# An antibody Fv against a Flavonifractor S-layer homology protein

The target was an S-layer homology domain-containing protein from Flavonifractor, possibly a single domain of it. All structures and outcomes here are computed predictions about the interface, and none was measured in a laboratory.

Target sequence: APDDTVTREQLATILYRYAEYKEYDVSAKGDLTTFADGSTVSTWAADGMTWAVGAQLITGKDGGKLDPTGTATRAEVATILMRFCENVAK

Starting design: VH: QVQLVQSGAEVKKPGSSVKVSCKASGGTFSGGSIGWVRQAPGQGLEWVGSVFRNTGNANYARKFQGRVTITADKSSNIAYMELTSLRFEDTAVYYCARDRMELDIESLTVGFGNMAVWGQGTTVTVSS VL: QSALTQPPSASGSPGQSVTISCTGTYNDVGGYNSVSWYQQHAGKVPKLMIFEDSKRPSGVPDRFSGSKSGNTASLTVSGLQAEDEADYYCSSANLLTAIAVFGGGTKLTVL

This is the structural model for those sequences.
Amino acid sequence: APDDTVTREQLATILYRYAEYKEYDVSAKGDLTTFADGSTVSTWAADGMTWAVGAQLITGKDGGKLDPTGTATRAEVATILMRFCENVAK
Amino acid sequence: QVQLVQSGAEVKKPGSSVKVSCKASGGTFSGGSIGWVRQAPGQGLEWVGSVFRNTGNANYARKFQGRVTITADKSSNIAYMELTSLRFEDTAVYYCARDRMELDIESLTVGFGNMAVWGQGTTVTVSS
Amino acid sequence: QSALTQPPSASGSPGQSVTISCTGTYNDVGGYNSVSWYQQHAGKVPKLMIFEDSKRPSGVPDRFSGSKSGNTASLTVSGLQAEDEADYYCSSANLLTAIAVFGGGTKLTVL
Repeated sequence: APDDTVTREQLATILYRYAEYKEYDVSAKGDLTTFADGSTVSTWAADGMTWAVGAQLITGKDGGKLDPTGTATRAEVATILMRFCENVAK
Repeated sequence: QVQLVQSGAEVKKPGSSVKVSCKASGGTFSGGSIGWVRQAPGQGLEWVGSVFRNTGNANYARKFQGRVTITADKSSNIAYMELTSLRFEDTAVYYCARDRMELDIESLTVGFGNMAVWGQGTTVTVSS
Repeated sequence: QSALTQPPSASGSPGQSVTISCTGTYNDVGGYNSVSWYQQHAGKVPKLMIFEDSKRPSGVPDRFSGSKSGNTASLTVSGLQAEDEADYYCSSANLLTAIAVFGGGTKLTVL
């Protein structure tokens, strides 16, 4: 849906599914416990978010938070996509 | 042109297991998702599950959770579906199909591909 | 049980248009779900007619069209021909969960 907003964990999951489909390297695994709110990542998003943190696509926000259910701003989406293109889909 | 060729028909007893294979011929699976769909006699299509071949991550319809295992061997270009604890109602034709996905990364426009290429089907008959 | 509801049958005369509906919830049809339509003639494997709600694969005539509004997807077959007589299935796939489901199917009869 082109007009819908996307949460940070949704975006990570979408990129993870695409990377799985394209057979890019998805072996990176971050440590979600280093974030104060890492336990709030939805069950369906755990793999995507763990990967995205490990691949340095998603970094923490102020206060050591991951903010998984928060809506990604346009600037955040652009940054995460740039990192995906540079680090994963090279 | 890629074709999917499935293993031959099986006759099985209740309580046993069946493993159906699906090999890409004339190319590769061209992307990483392989789905499995079944059709009982006179009935509709029913999604069983799928697998992403680079990770081995599989997803299953709730109805089959615990009885089905879907795998892929990238080196041989073969996918498998194994169904255990067979029942009479598992009698069906089992199809494999290549699932497609597209994402335009620059615009974040998600095109979720679907099953354009199907195997010929494998008839599994569960009979005492 | 199917999460997607289709009418069990539909019919039309040659040259007419027929629309087949496929209804679910937001989680089944809306959001990050992609709807496809399949045609199946008796004894044959299914053939993809529509994907991503409204796109046609190469080789599918433009008299087959798909749309989605709210929680309902629709397949419209215009200029109905005898060979269009078949079973038609909708399918919805969720990008986030990688789970798919089929509707119960619609038997289209050309009168």

Residues are numbered sequentially along each chain, without an antibody numbering scheme.

The starting Fv lay across a largely helical surface. In CDR-H2, heavy Phe52 rested against target Arg17, Glu20 and Tyr21. Around it, heavy Thr55 and Asn57 hydrogen-bonded to target Glu20, and heavy Asn54 to the backbone of target Tyr24. Heavy Arg53 and framework Lys74 formed salt bridges with target Glu23, while heavy Gly32 made a backbone hydrogen bond with target Tyr21.

CDR-H3 was greasier, with heavy Met101, Leu103, Ile105 and Leu108 covering a patch that included target Leu11, Tyr18 and Leu81. Light Tyr32, Leu95 and Leu96 gathered around target Ile14, Arg17 and Trp44. Each trial altered the best design so far, called the incumbent.

## Trial 1

Changing heavy phenylalanine 52 to leucine and heavy threonine 55 to aspartate gave a design far inferior by the score. Leu52 only brushed target Arg17 and Glu20 and no longer reached Tyr21. Asp55 lost the threonine's hydrogen bond to target Glu20, and heavy Asn54 and Asn57 each lost a bond too. A smaller side chain and an acid facing an acid probably loosened CDR-H2 together.

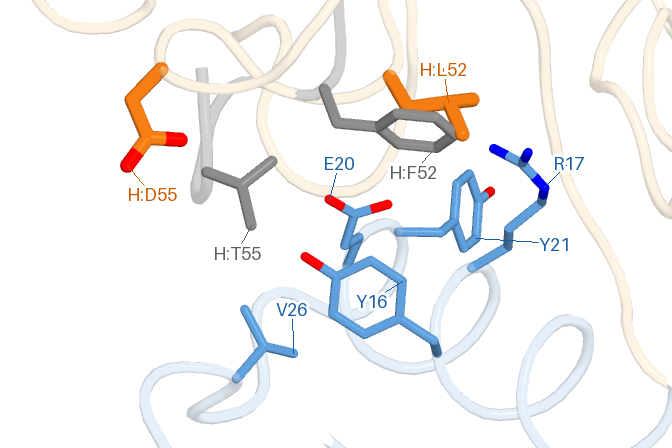
Heavy Phe52 to leucine and Thr55 to aspartate near target Arg17, Glu20 and Tyr21, with old side chains gray, new ones orange and target residues blue. Only one of the repeated predictions is pictured each time, with dashes for its possible hydrogen bonds; the text goes by what most predictions agree on, which may be fewer bonds.

## Trial 2

Heavy aspartate 99 went to methionine and heavy glutamate 102 to aspartate. The pair was superior by the score and became the incumbent. Both residues at CDR-H3 position 99 merely grazed target Tyr21, and neither at 102 made lasting contact. The contacts do not explain the gain.

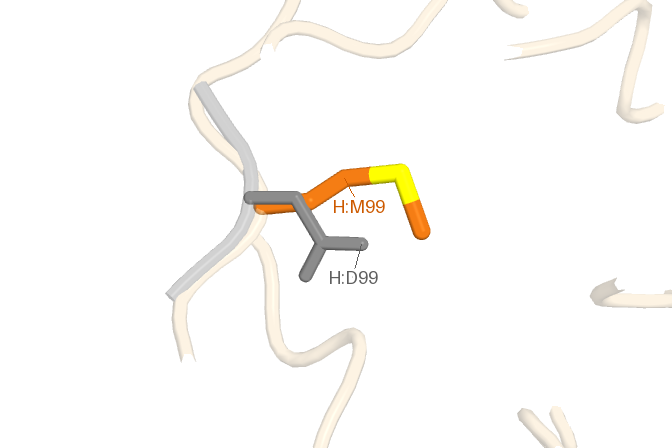
Heavy Asp99 to methionine, with no target residue close enough to draw.

## Trial 3

The heavy chain took phenylalanine 52 to tyrosine, asparagine 57 to leucine and methionine 101 to valine. By the score, the result was far inferior. Leu57 could not supply the amide's hydrogen bonds to target Tyr16 and Glu20. Tyr52 lost target Tyr21, and the short Val101 gave up target Arg17 and Tyr18. Both heavy loops thus held less of the helix, a likely reason for the fall.

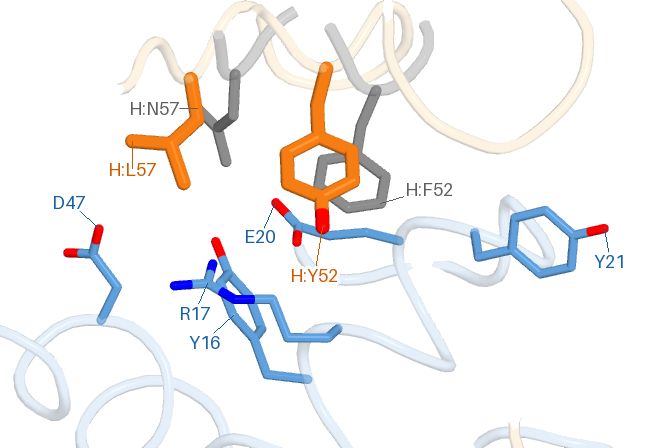
Heavy Phe52 to tyrosine and Asn57 to leucine beside target Tyr16, Arg17, Glu20 and Tyr21.

## Trial 4

Heavy aspartate 102 to glutamate, light valine 29 to alanine and light tyrosine 32 to aspartate left the score essentially level, and the incumbent stayed. In CDR-L1, Asp32 gave up the ring's contact with target Ile14 and sat near the like-charged target Asp4. Ala29 newly met target Trp44 and bonded through its backbone to target Gln10, perhaps offsetting that loss. Heavy position 102 remained out of contact.

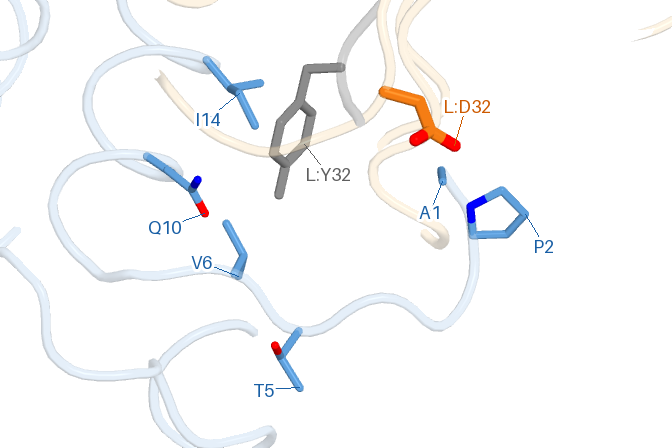
Light Tyr32 to aspartate near target Thr5, Val6, Gln10 and Ile14.

## Trial 5

With heavy glycine 32 changed to aspartate and light tyrosine 32 to arginine, the design was inferior by the score. Heavy Asp32 lost the backbone bond to target Tyr21, and heavy Phe52 also slipped off that ring. Light Arg32 traded target Ile14 for a hydrogen bond to the backbone of target Thr5. Since trial 4 had tolerated losing the light tyrosine, the disturbance around target Tyr21 seems the likelier cause.

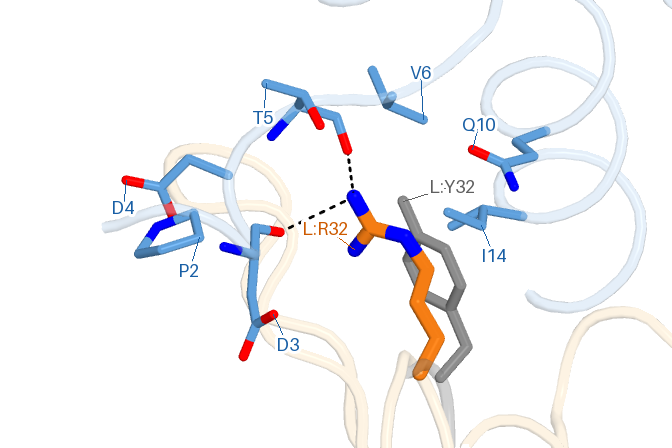
Light Tyr32 to arginine near target Asp4, Thr5 and Ile14.

## Trial 6

This trial combined heavy glycine 31 to lysine, heavy serine 107 to isoleucine and light leucine 96 to arginine, and it was far inferior by the score. In CDR-L3, Leu96 had nestled among target Gln10, Thr13, Ile14 and Trp44, its backbone bonded to target Arg17. Arg96 kept only Trp44, suggesting that a long, charged side chain fitted this niche poorly. Heavy Lys31 leaned on target Glu23, but heavy Lys74 lost its salt bridge there. Heavy position 107 stayed clear of the target.

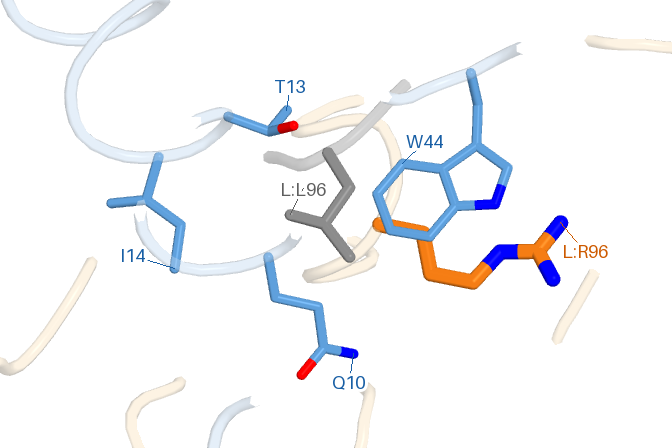
Light Leu96 to arginine among target Gln10, Thr13, Ile14 and Trp44.

## Trial 7

Heavy glycine 31 to leucine and light glycine 31 to isoleucine scored on a par with the incumbent, which was retained. Heavy Leu31 lost the glycine's faint contacts with target Tyr21 and Glu23. Light Ile31 reached target Asp4, and light Tyr32 gained a hydrogen bond to target Gln10. These peripheral changes apparently mattered little or cancelled out.

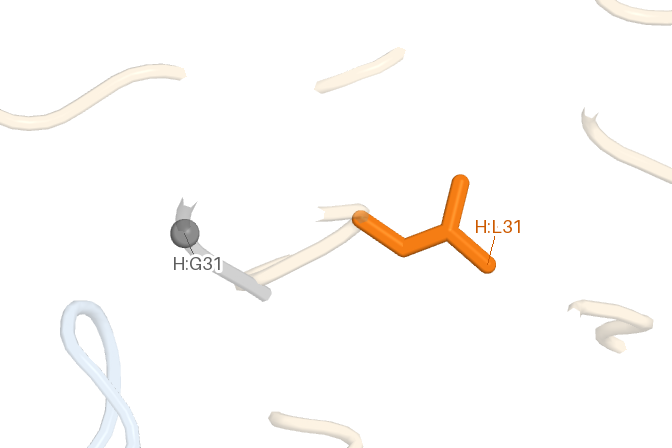
Heavy Gly31 to leucine, with the old binder laid onto the new pose and no target residue close enough to draw.

## Trial 8

The replacements were heavy arginine 53 to histidine, heavy serine 107 to threonine and light glycine 31 to tyrosine. The score rated this design inferior. Histidine, shorter and mostly uncharged, lost the salt bridge to target Glu23, and the bridge from heavy Lys74 went too. Heavy Gly32 and Phe52 both let go of target Tyr21. New hydrogen bonds elsewhere and light Tyr31's contact with target Pro2 apparently did not compensate, and heavy Thr107 made no lasting contact.

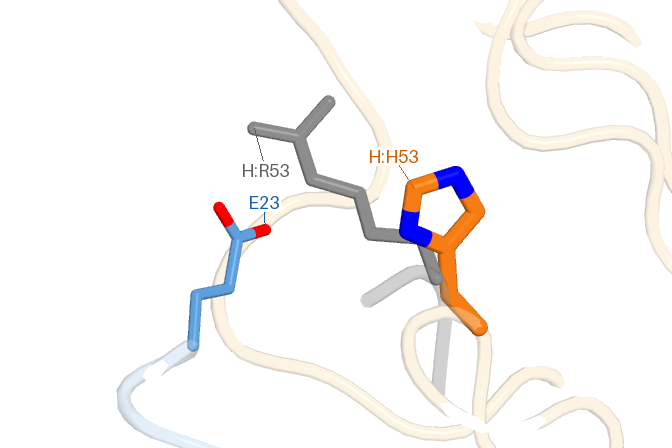
Heavy Arg53 to histidine beside target Glu23.

## Trial 9

Light threonine 97 to aspartate, together with light alanine 98 to glycine, proved inferior by the score. Ala98 had lain against target Arg17, which glycine only skimmed, and heavy Phe52 lost that arginine as well. Asp97, like the threonine, hardly met it and formed no salt bridge. The long arginine side chain may have benefited from even a methyl group's cover.

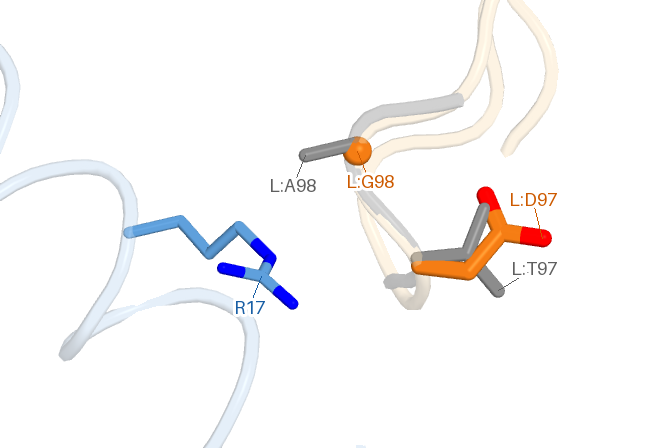
Light Thr97 to aspartate and Ala98 to glycine near target Arg17.

## Trial 10

Heavy glycine 32 became lysine, heavy asparagine 57 became valine and light leucine 95 became phenylalanine. The outcome was far inferior by the score. Lys32 formed a salt bridge with target Glu23, but its backbone bond to target Tyr21 and the bridge from heavy Lys74 disappeared. Val57 could not hydrogen-bond to target Tyr16 or Glu20, which, as in trial 3, probably weakened CDR-H2. Light Phe95 kept target Ile14 and exchanged packing against target Arg17 for a backbone bond.

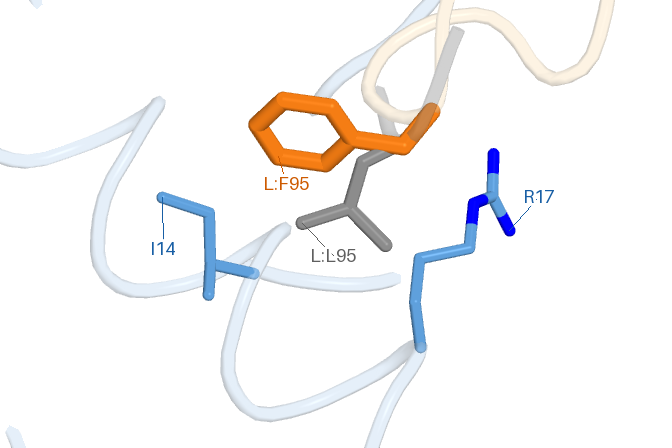
Light Leu95 to phenylalanine beside target Ile14 and Arg17.

## Trial 11

In CDR-H3, heavy methionine 99 to aspartate, arginine 100 to valine and isoleucine 105 to aspartate produced a design inferior by the score. The pose shifted. Asp105 left target Leu81, and heavy Met101 and Leu103 came away from target Tyr18, although Val100 gained a backbone bond to target Tyr21 and Asp99 made no lasting contact. A carboxylate plausibly suited the hydrophobic patch badly, but the trial also undid part of trial 2.

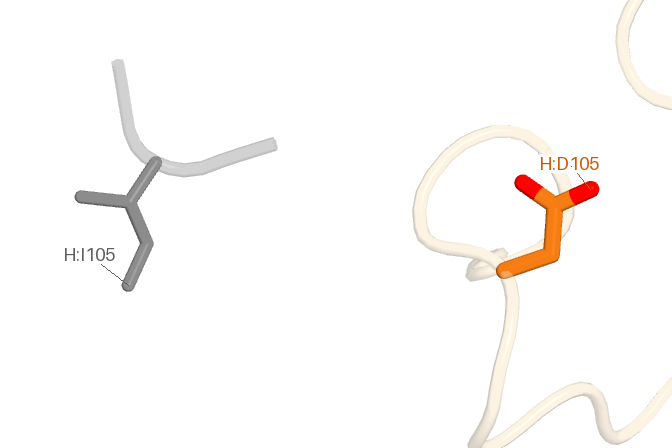
Heavy Ile105 to aspartate, with the old binder laid onto the new pose and no target residue close enough to draw.

## Trial 12

Heavy threonine 55 to isoleucine, leucine 103 to arginine and isoleucine 105 to valine were tried together and were far inferior by the score. The complex could not be placed reliably, so the new contacts are unknown. Chemically, the replacements removed the hydroxyl that had bonded to target Glu20, put a charge where leucine had met target Tyr18, and shortened the side chain facing target Leu81. Any of these could have contributed.

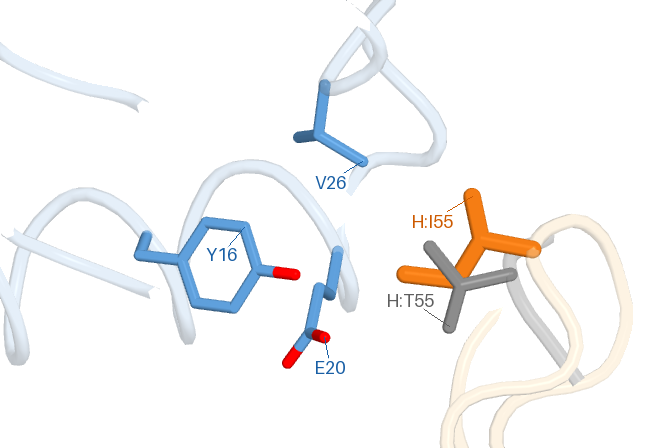
Heavy Thr55 to isoleucine near target Tyr16, Glu20 and Val26.

## Trial 13

Heavy leucine 103 to methionine, heavy threonine 109 to lysine and light leucine 95 to aspartate made a design superior by the score, and it took over as incumbent. The flexible Met103 kept target Tyr18 and added Ile14. Light Asp95 exchanged packing against target Ile14 and Arg17 for a backbone bond to Arg17, while heavy Lys109 made no lasting contact. Heavy Leu108 and Val110 gained target Val6 and Tyr18, respectively, as heavy Met101 lost Tyr18 and heavy Ile105 loosened from Leu81. With such mixed changes, no single replacement can be credited.

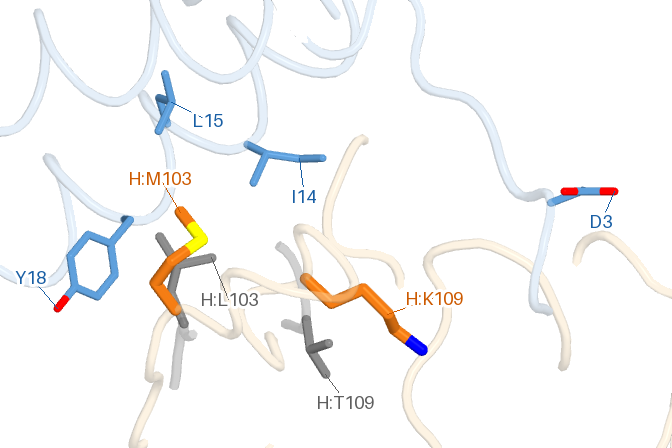
Heavy Leu103 to methionine and Thr109 to lysine near target Asp3, Ile14, Leu15 and Tyr18.

## Trial 14

Heavy glycine 31 to proline with heavy phenylalanine 52 to tyrosine was inferior by the score. This time Tyr52 retained target Arg17, Glu20 and Tyr21, and Pro31 lay against target Tyr21 and Lys22. However, light Asp95 and Ala98 both lost their hold on target Arg17. That may account for the decline, which the contacts of the replaced residues do not explain.

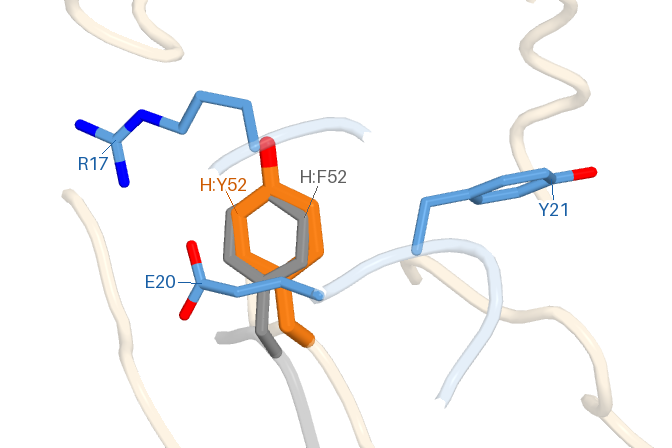
Heavy Phe52 to tyrosine against target Arg17, Glu20 and Tyr21.

## Trial 15

After heavy methionine 101 went to isoleucine and light tyrosine 32 to phenylalanine, the design ranked inferior by the score. Light Phe32 kept target Ile14 and added Gln10. Ile101, like valine in trial 3, held target Tyr21 but lost Arg17, suggesting that a branched side chain lacked methionine's reach. Heavy Val110 picked up target Arg17, while heavy Met103 lost target Ile14.

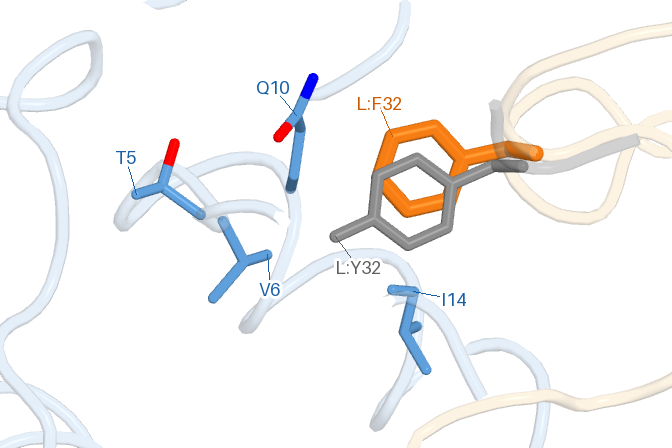
Light Tyr32 to phenylalanine near target Val6, Gln10 and Ile14.

## Trial 16

The heavy chain took methionine 103 to leucine, isoleucine 105 to leucine and lysine 109 to threonine. Superior by the score, this design became the incumbent. Leu105 settled against target Leu81, which the isoleucine had come only to graze. Leu103 met target Leu15 and Tyr18, and Thr109 brushed target Pro2 and Ile14. A closer hydrophobic fit is a plausible explanation. With positions 103 and 109 restored, only heavy Leu105 and light Asp95 separated this design from that of trial 2.

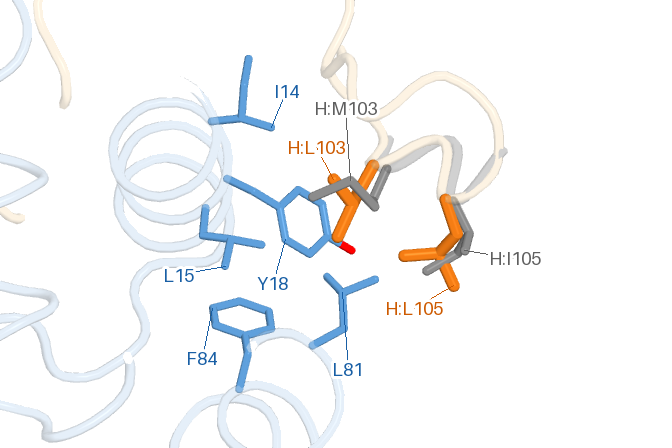
Heavy Met103 to leucine and Ile105 to leucine near target Leu15, Tyr18, Leu81 and Phe84.

## The resulting design and what the target favors

The best design came from trial 16 and was far superior to the start by the score, with a confidently predicted interface. It carried heavy Met99, Asp102 and Leu105 and light Asp95.

Final design: VH: QVQLVQSGAEVKKPGSSVKVSCKASGGTFSGGSIGWVRQAPGQGLEWVGSVFRNTGNANYARKFQGRVTITADKSSNIAYMELTSLRFEDTAVYYCARMRMDLDLESLTVGFGNMAVWGQGTTVTVSS VL: QSALTQPPSASGSPGQSVTISCTGTYNDVGGYNSVSWYQQHAGKVPKLMIFEDSKRPSGVPDRFSGSKSGNTASLTVSGLQAEDEADYYCSSANDLTAIAVFGGGTKLTVL

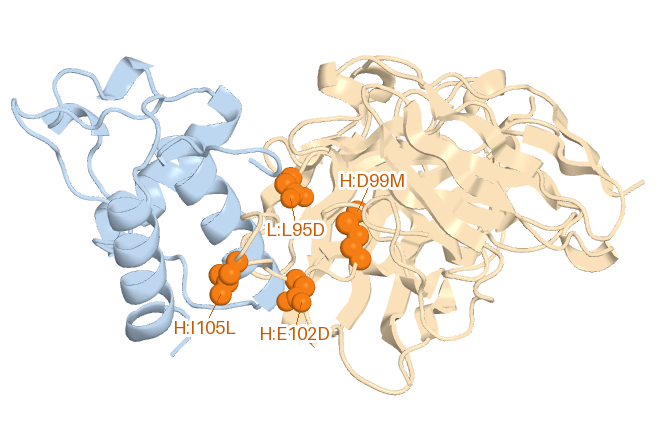
The whole final complex, with the target pale blue, the binder pale orange and side chains that differ from the start as orange spheres.

Because replacements always came in groups, the preferences for single positions are inferences. Around target Glu20, Tyr21 and Glu23, the predictions favor the original arrangement: glycine at heavy 32, phenylalanine at 52, hydrogen-bonding side chains at 54, 55 and 57, and positive charges at 53 and 74.

Over target Leu11, Leu15, Tyr18 and Leu81, they favor hydrophobic side chains, with leucines at heavy 103, 105 and 108. Target Arg17 appears best served by a long methionine at heavy 101, an alanine at light 98 and backbone bonds from light 95 and 96. The leucine at light 96 also suits the niche between target Ile14 and Trp44.

The predictions argue against charges at heavy 103, heavy 105 or light 96, an acid at heavy 55, and hydrophobic side chains at heavy 55 or 57. New contacts at the rim generally did not make up for losing these central ones.